The target was the ribosomal protein S18 acetylase RimI-like enzyme from Actinomycetes.

Target sequence: MVEIRPFQPYDLPGMYRVCLQTGDSGKDATALYRDPDLLAHIYAGPYPVADPGLSFVAVDQQGVLGYIIATADTVAFEHWTEEHWWPGLRARYPLSMAADPGNGTQDWWCVERIHNARPTPDELYDRFPAHLHIDVLPRGQDAGLGRQLMKTLLEALRVRQVPGVHLGVGEGNTGAFAFYQAMGFSVLRPDTWGSTMARTILDV

Starting nanobody sequence: QLQLVESGGGLVQAGGSMRLSCAASGTISFEYMGWHRQAPGKQRELVAKIFDGSITYDDSVKGRFTISRDNTKNTVYLQMNSLKVEDTAVYYCAAAYPGYVAKPYWGQGTQVTVSS

Structure prediction before any mutation:
Amino acid sequence: MVEIRPFQPYDLPGMYRVCLQTGDSGKDATALYRDPDLLAHIYAGPYPVADPGLSFVAVDQQGVLGYIIATADTVAFEHWTEEHWWPGLRARYPLSMAADPGNGTQDWWCVERIHNARPTPDELYDRFPAHLHIDVLPRGQDAGLGRQLMKTLLEALRVRQVPGVHLGVGEGNTGAFAFYQAMGFSVLRPDTWGSTMARTILDV
Amino acid sequence: QLQLVESGGGLVQAGGSMRLSCAASGTISFEYMGWHRQAPGKQRELVAKIFDGSITYDDSVKGRFTISRDNTKNTVYLQMNSLKVEDTAVYYCAAAYPGYVAKPYWGQGTQVTVSS
């Protein structure tokens, strides 16, 4: 039986594992990284800390099998991560680590990301200030957990009177793209790497 | 899938010039394009990069090397002037396109040999 509930600090290891095991366009990215925490430091970790109350987990007898994480205010979130999240990671992962790709792992690129991260103005934040990430392990994907997680987050954002939310989806991730369309997202900004998709949250 | 192919390497006398090219297959817009090099017995090191439009050079090549890109040909270049024997290395192209899960790519490398 799967329970969907608010994120708690003890869920962090499970969230990091799910991020890694879905980090290759939905497939397991474990073999692509020497440091198993590195990907989630960028794409998952800051959300429950920076914007509490907008992170939810799906949990079964084996542990965390899915999550949805978000911020209500991308501008404020990016300012927060520049002050409170990136400095520690830059010290832990010096840029010199990005010079050598090792034996084909992708850690070097995450280190480049950590050192290049900065607040980036975008006019889309006026209409769609929130953004989210959602990942579900294969054992949970046919059970409608993605839909339940999304509905839970969208209601939390609605209660906060957030006008809209955006997300990114990679090129070739057709299952995720179709899922987001079913959840009311539309392509806002197409690109060769994928798309920025967005939806309103307030009633139509 | 995306492939990166370096060309333009070879033998050159110290003080000479050489231009390396790295052609990417497809029409992908990159947020990162860079050149790295590996001298015999050394670890691979950054030479020059373009990341979000910002250009960075290693101090050892600053003023002598110029990185540039041609988005219409999906190609990045390294113009190398005033070459030194110490610049002898295999030069590798790297690229990554934007997105939440950007996938980095490496070329096979091209040899540059600077003779005295």

Nothing here was measured; every structure and outcome is a prediction.

The first variant carried Tyr100Lys in the binder's CDR3 (numbered sequentially along the chain), and the predicted consequence was weaker binding. Tyr100 had rested against the target's His133, Leu167 and Gly168. Losing that aromatic surface may have been the cost, but the lysine variant could not be placed reliably. The starting design remained the incumbent.

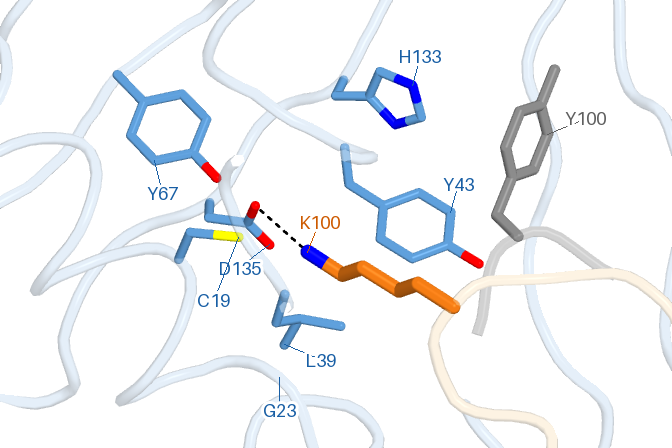
Tyr100Lys near target Tyr43, His133 and Asp135, with the old side chain gray, the new one orange and target residues blue. These views use one predicted model apiece and draw its polar contacts as dashes; the text counts only contacts that most of the models share.

The modelled interaction of the variant combining Gly53Asp and Pro104Leu lost strength against the incumbent. In CDR2, Gly53 had made no lasting contact, while Pro104 in CDR3 had lain against the target's Trp108 and Trp109. No dependable pose emerged, and neither substitution could be blamed from this pair alone.

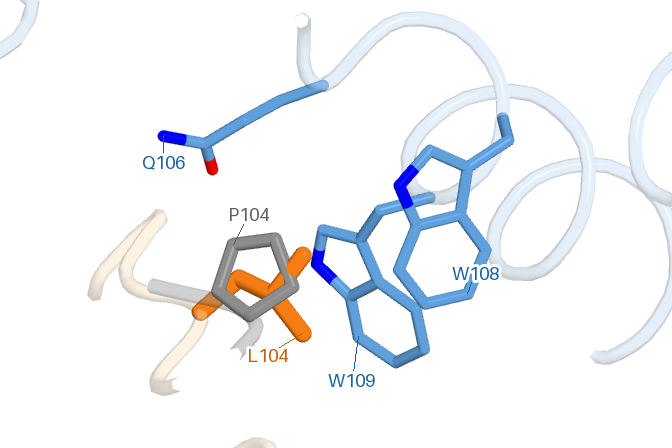
Pro104Leu, from the paired variant, beside target Gln106, Trp108 and Trp109.

With Pro104Leu alone, the binder was predicted to hold the target far more loosely. Proline restricts the backbone, and its ring had met both target tryptophans, so a more flexible leucine may have unsettled the loop in this background. The new pose was too uncertain to confirm that.

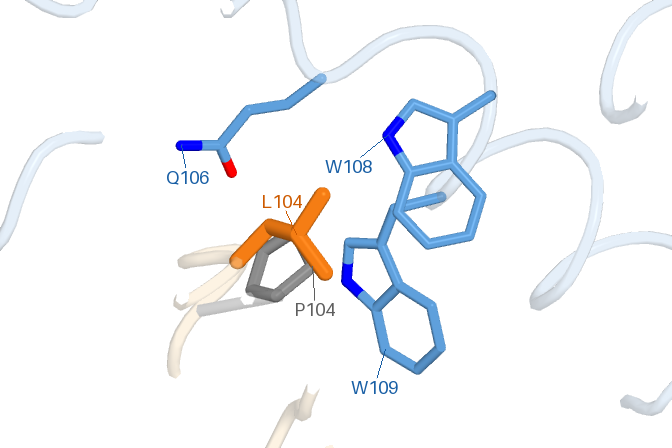
Pro104Leu on its own, with target Gln106, Trp108 and Trp109.

The variant with both Tyr100Lys and Pro104Leu gained a great deal of predicted affinity and became the incumbent. The binder shifted on the target: its Lys100 now lay against target Tyr43, and its Leu104 against target Pro101 and Trp108. In the framework, His36 took over contact with target Pro101 from Arg44 and Trp106, the latter also leaving target Trp108. Binder Lys49 gained a hydrogen bond to the backbone of target Ala98, and binder Ser54 one to target Asn116. Each substitution had been harmful alone, so the gain belonged to the pair, probably through the new pose.

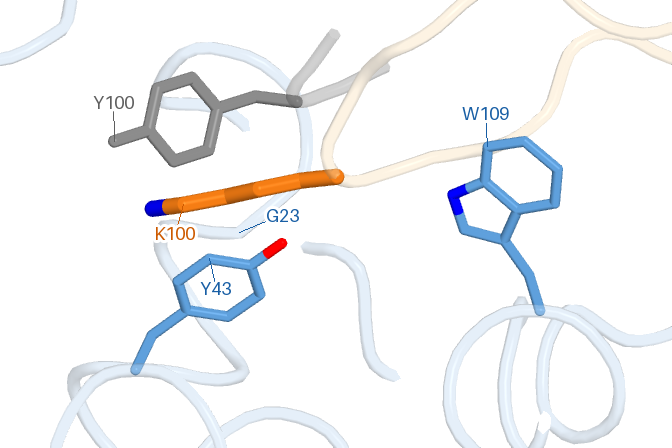
Tyr100Lys near target Gly23, Tyr43 and Trp109, with the old binder laid onto the new pose.

A variant with Glu31Trp and Tyr32Trp in CDR1 was expected to keep roughly the incumbent's affinity, and was not carried forward. Binder Glu31 had touched target Trp109 and formed a salt bridge with Arg113; its replacement lay against target Thr192 and Trp193 instead. Binder Trp32 kept the tyrosine's contacts and added a hydrogen bond to target Glu112. These and other gains apparently only offset the losses, including the salt bridge.

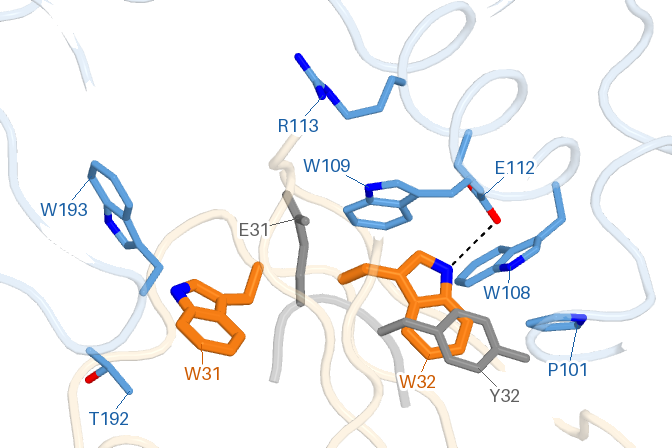
Glu31Trp and Tyr32Trp among target Trp108, Trp109, Glu112, Arg113 and Trp193.

In the prediction, the variant with Ile28Leu and Lys100Phe seemed to bind far less strongly than the incumbent. Binder Ile28 had touched target Thr192, and binder Lys100 target Tyr43. Exchanging a flexible, charged chain for a rigid ring was the larger chemical change, but with no reliable pose and neither substitution tested alone, the cause stayed open.

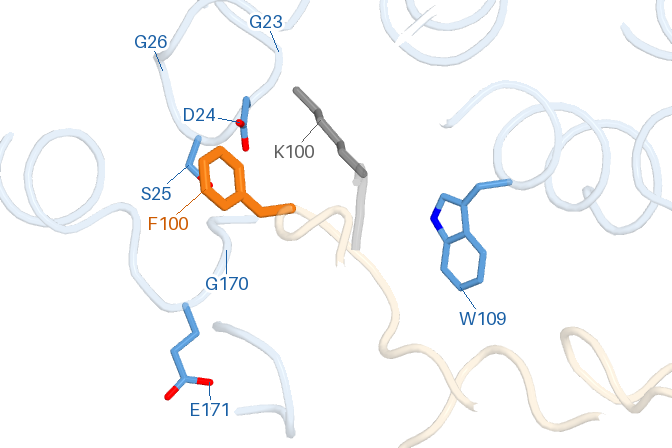
Lys100Phe near target Asp24, Trp109 and Glu171, with the variant laid onto the earlier design's pose.

The computed consequence of Pro98Val was much weaker binding. Valine kept the proline's contact with target Trp193, but neighbouring binder Gly99 traded its backbone hydrogen bond to target Arg113 for one to Tyr43. Binder Lys49 also lost its bond to target Ala98. The branched side chain may have distorted CDR3, and a new salt bridge from binder Lys100 to target Asp135 did not compensate.

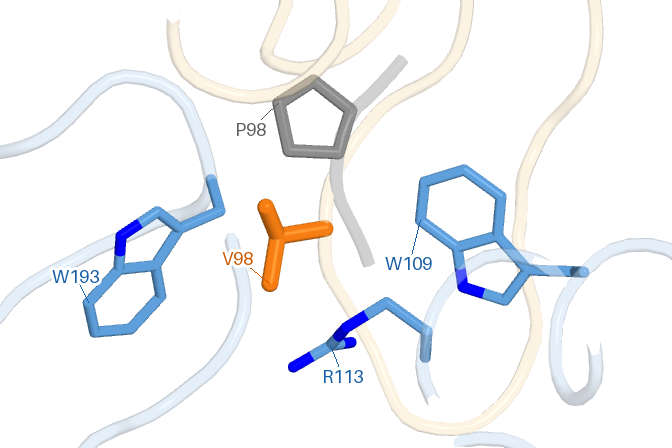
Pro98Val beside target Trp109, Arg113 and Trp193.

The predicted interaction of the Val101Trp and Ala102Leu variant lost a great deal of strength against the incumbent. Binder Val101 had fitted against target Leu32 and Gln106, while binder Ala102 had touched target Trp108 and Trp109 and bonded through its backbone to Gln106. Both replacements were larger, which suggested crowding, although no trustworthy pose was available to show it.

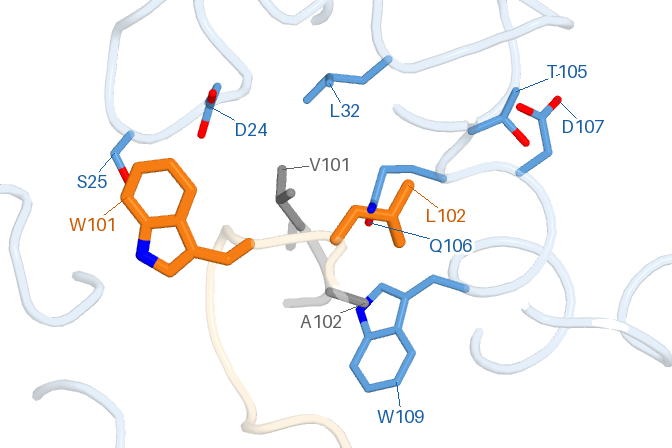
Val101Trp and Ala102Leu near target Leu32, Gln106 and Trp109, with the variant laid onto the earlier design's pose.

With Lys49Asp in CDR2, the binder was modelled as holding the target far more loosely. Lys49 had formed a salt bridge with target Glu112 and a hydrogen bond to the backbone of target Ala98. Aspartate made neither and put a negative charge near the glutamate. Turning attraction into repulsion was the likely cause, despite a salt bridge gained between binder Lys100 and target Asp135.

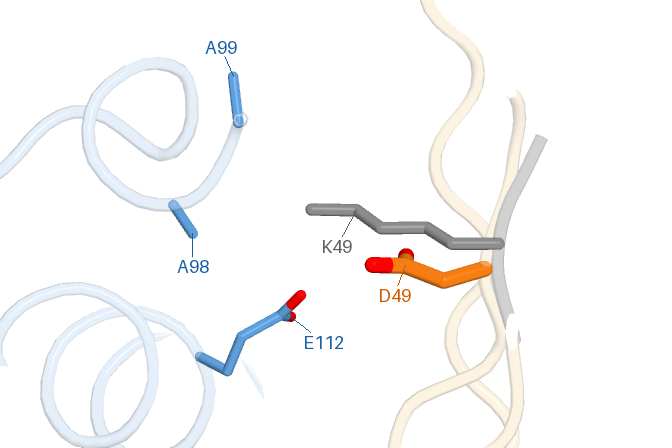
Lys49Asp with target Ala98, Ala99 and Glu112.

The Tyr97Arg variant of the binder gained predicted affinity and became the incumbent. This CDR3 tyrosine had leaned on target Trp193, whereas arginine formed a salt bridge with target Glu171 and a hydrogen bond to the backbone of Thr192. A long, positive side chain appeared to suit these polar partners better. Elsewhere, binder Asp52 gained a hydrogen bond to target Asn116, and binder Trp106 returned to target Pro101.

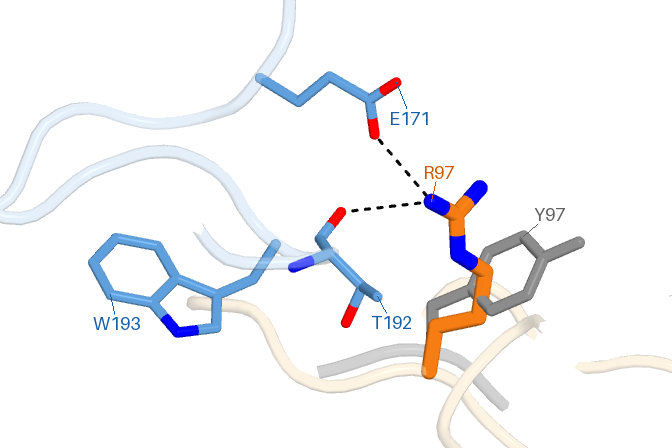
Tyr97Arg beside target Glu171, Thr192 and Trp193.

The variant pairing Lys49Tyr with Gly99Asp was expected to lose much of its affinity. Binder Lys49 had paired with target Glu112, and the backbone of binder Gly99 had bonded to target Trp109 and Arg113. Tyrosine could not supply the salt bridge, and aspartate may have strained the loop. The pose was unresolved, and the two effects could not be separated.

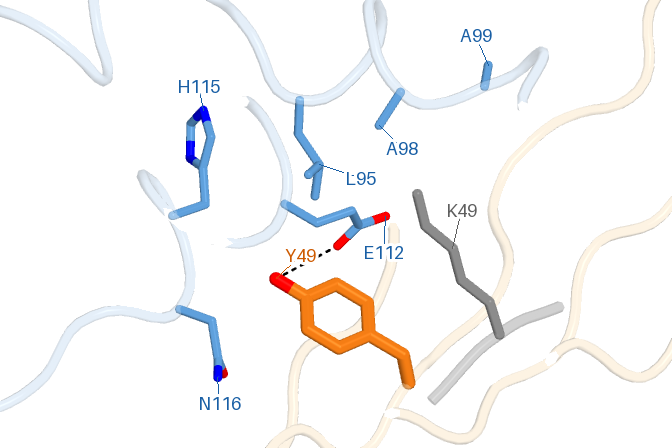
Lys49Tyr among target Ala98, Glu112, His115 and Asn116.

The Pro98Gly variant seemed, as modelled, to bind more strongly than the incumbent, and replaced it. Glycine gave up the proline's contact with target Trp193 but made a backbone hydrogen bond to target Arg113. Binder Lys100 gained a salt bridge with target Asp135 and a backbone bond to target Tyr33. Binder Ala96 reached target Trp108, while binder Tyr32 left target Trp109. Set beside the valine result, this suggested that backbone freedom at position 98 mattered more than nonpolar contact.

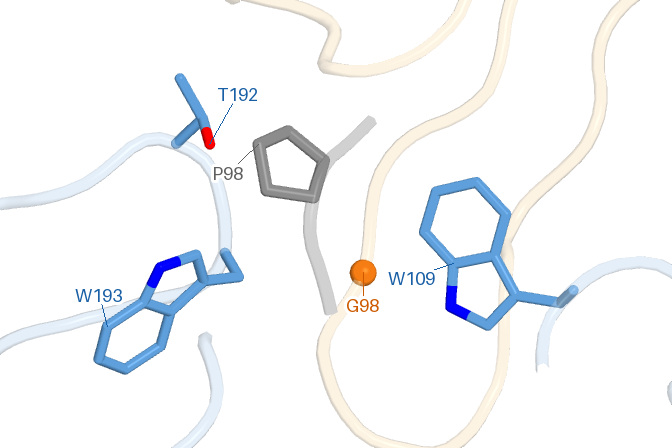
Pro98Gly near target Trp109, Thr192 and Trp193.

The predicted consequence of Gly99Trp was essentially unchanged binding, so the incumbent stood. Tryptophan preserved the backbone bonds to target Trp109 and Arg113, added one to Tyr43, and spread across target Tyr43, His133, Gly168, Gly170 and Trp193. There was evidently room for a large ring, but the contacts did not explain why filling it brought no gain.

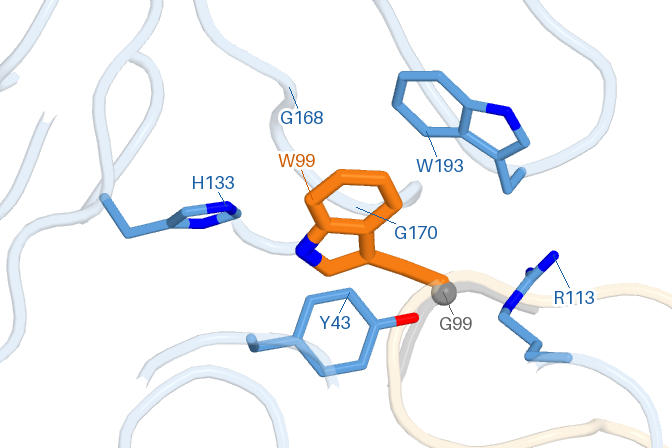
Gly99Trp among target Tyr43, Arg113, His133 and Trp193.

The computed interaction of the Lys100Pro variant fell far below the incumbent's in strength. Binder Lys100 had lain along target Leu39 and Tyr43, paired with Asp135 and bonded through its backbone to Tyr33. Proline engaged only Tyr43, through contact and a backbone bond. It lacks lysine's reach, charge and backbone NH, any of which could have mattered.

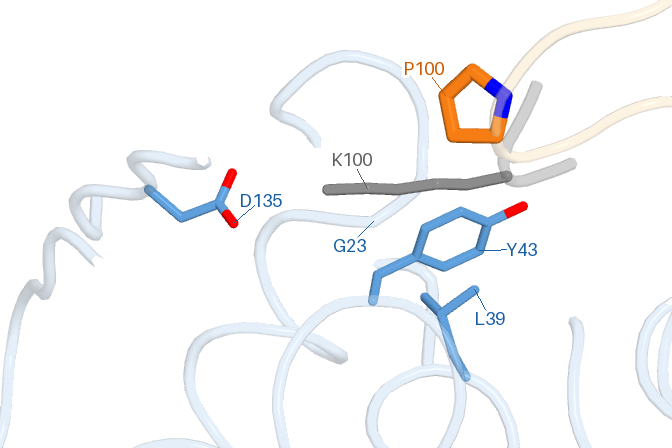
Lys100Pro with target Leu39, Tyr43 and Asp135.

With Lys100Tyr and Val101Thr, the binder was predicted to hold the target far more loosely. Restoring the starting tyrosine removed the charge facing target Asp135, while threonine put a hydroxyl where valine had touched target Asp24, Leu32 and Gln106. The variant could not be placed with confidence, and either substitution might have been responsible.

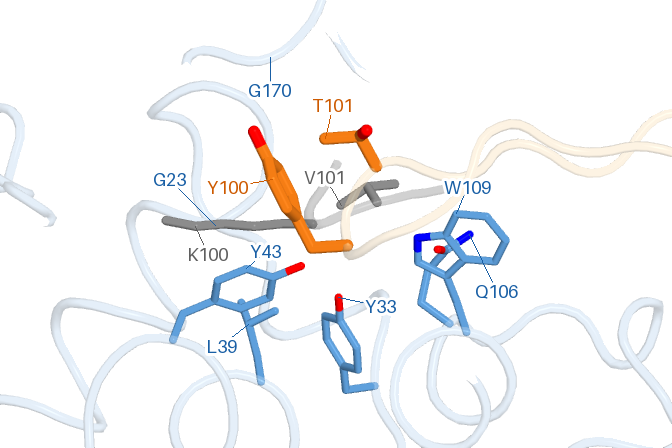
Lys100Tyr and Val101Thr near target Tyr33, Tyr43 and Gln106, with the variant laid onto the earlier design's pose.

The Ala96Met variant of the binder lost a great deal of predicted affinity. Methionine still touched target Trp108 and Trp109, but hydrogen bonds disappeared between binder Ser54 and target Asn116, and between the binder's Gly99 backbone and target Arg113. The extra bulk may have pushed neighbouring parts of the interface out of register.

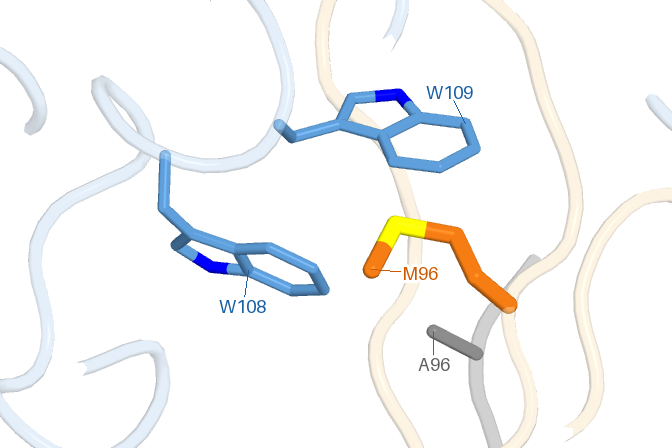
Ala96Met against target Trp108 and Trp109.

The best design overall was the incumbent carrying Tyr97Arg, Pro98Gly, Tyr100Lys and Pro104Leu. It was predicted to bind far better than the start, with a confidently modelled interface.

Final sequence: QLQLVESGGGLVQAGGSMRLSCAASGTISFEYMGWHRQAPGKQRELVAKIFDGSITYDDSVKGRFTISRDNTKNTVYLQMNSLKVEDTAVYYCAAARGGKVAKLYWGQGTQVTVSS

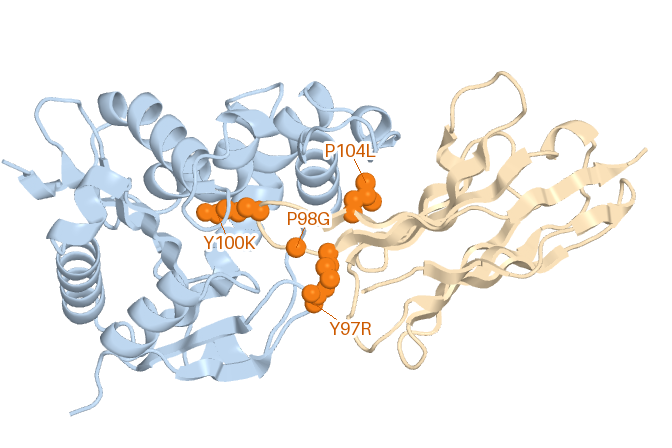
The whole final complex, with the target pale blue, the binder pale orange and side chains that differ from the start as orange spheres.

The predictions favored a binder that met the target's Trp108 and Trp109 closely and paired with the charges around them. Binder Tyr32, Phe51, Ala96, Ala102 and Leu104 covered the tryptophans. Positive side chains at binder positions 49, 97 and 100 met target Glu112, Glu171 and Asp135 respectively, while binder Glu31 met target Arg113. Lys100 and Leu104 helped only when introduced together and are best treated as a unit. Glycine was preferred at binder position 98, where it joined the backbone of residue 99 in bonding to target Arg113.

The predictions argued against an acid at binder position 49, methionine's bulk at 96, valine at 98 and proline at 100. Enlarging 101 and 102, or putting an aromatic ring back at 100, also fared badly, though only in paired substitutions. Tryptophan was tolerated at 99, and at 31 and 32 together, but the added surface brought no predicted gain in affinity.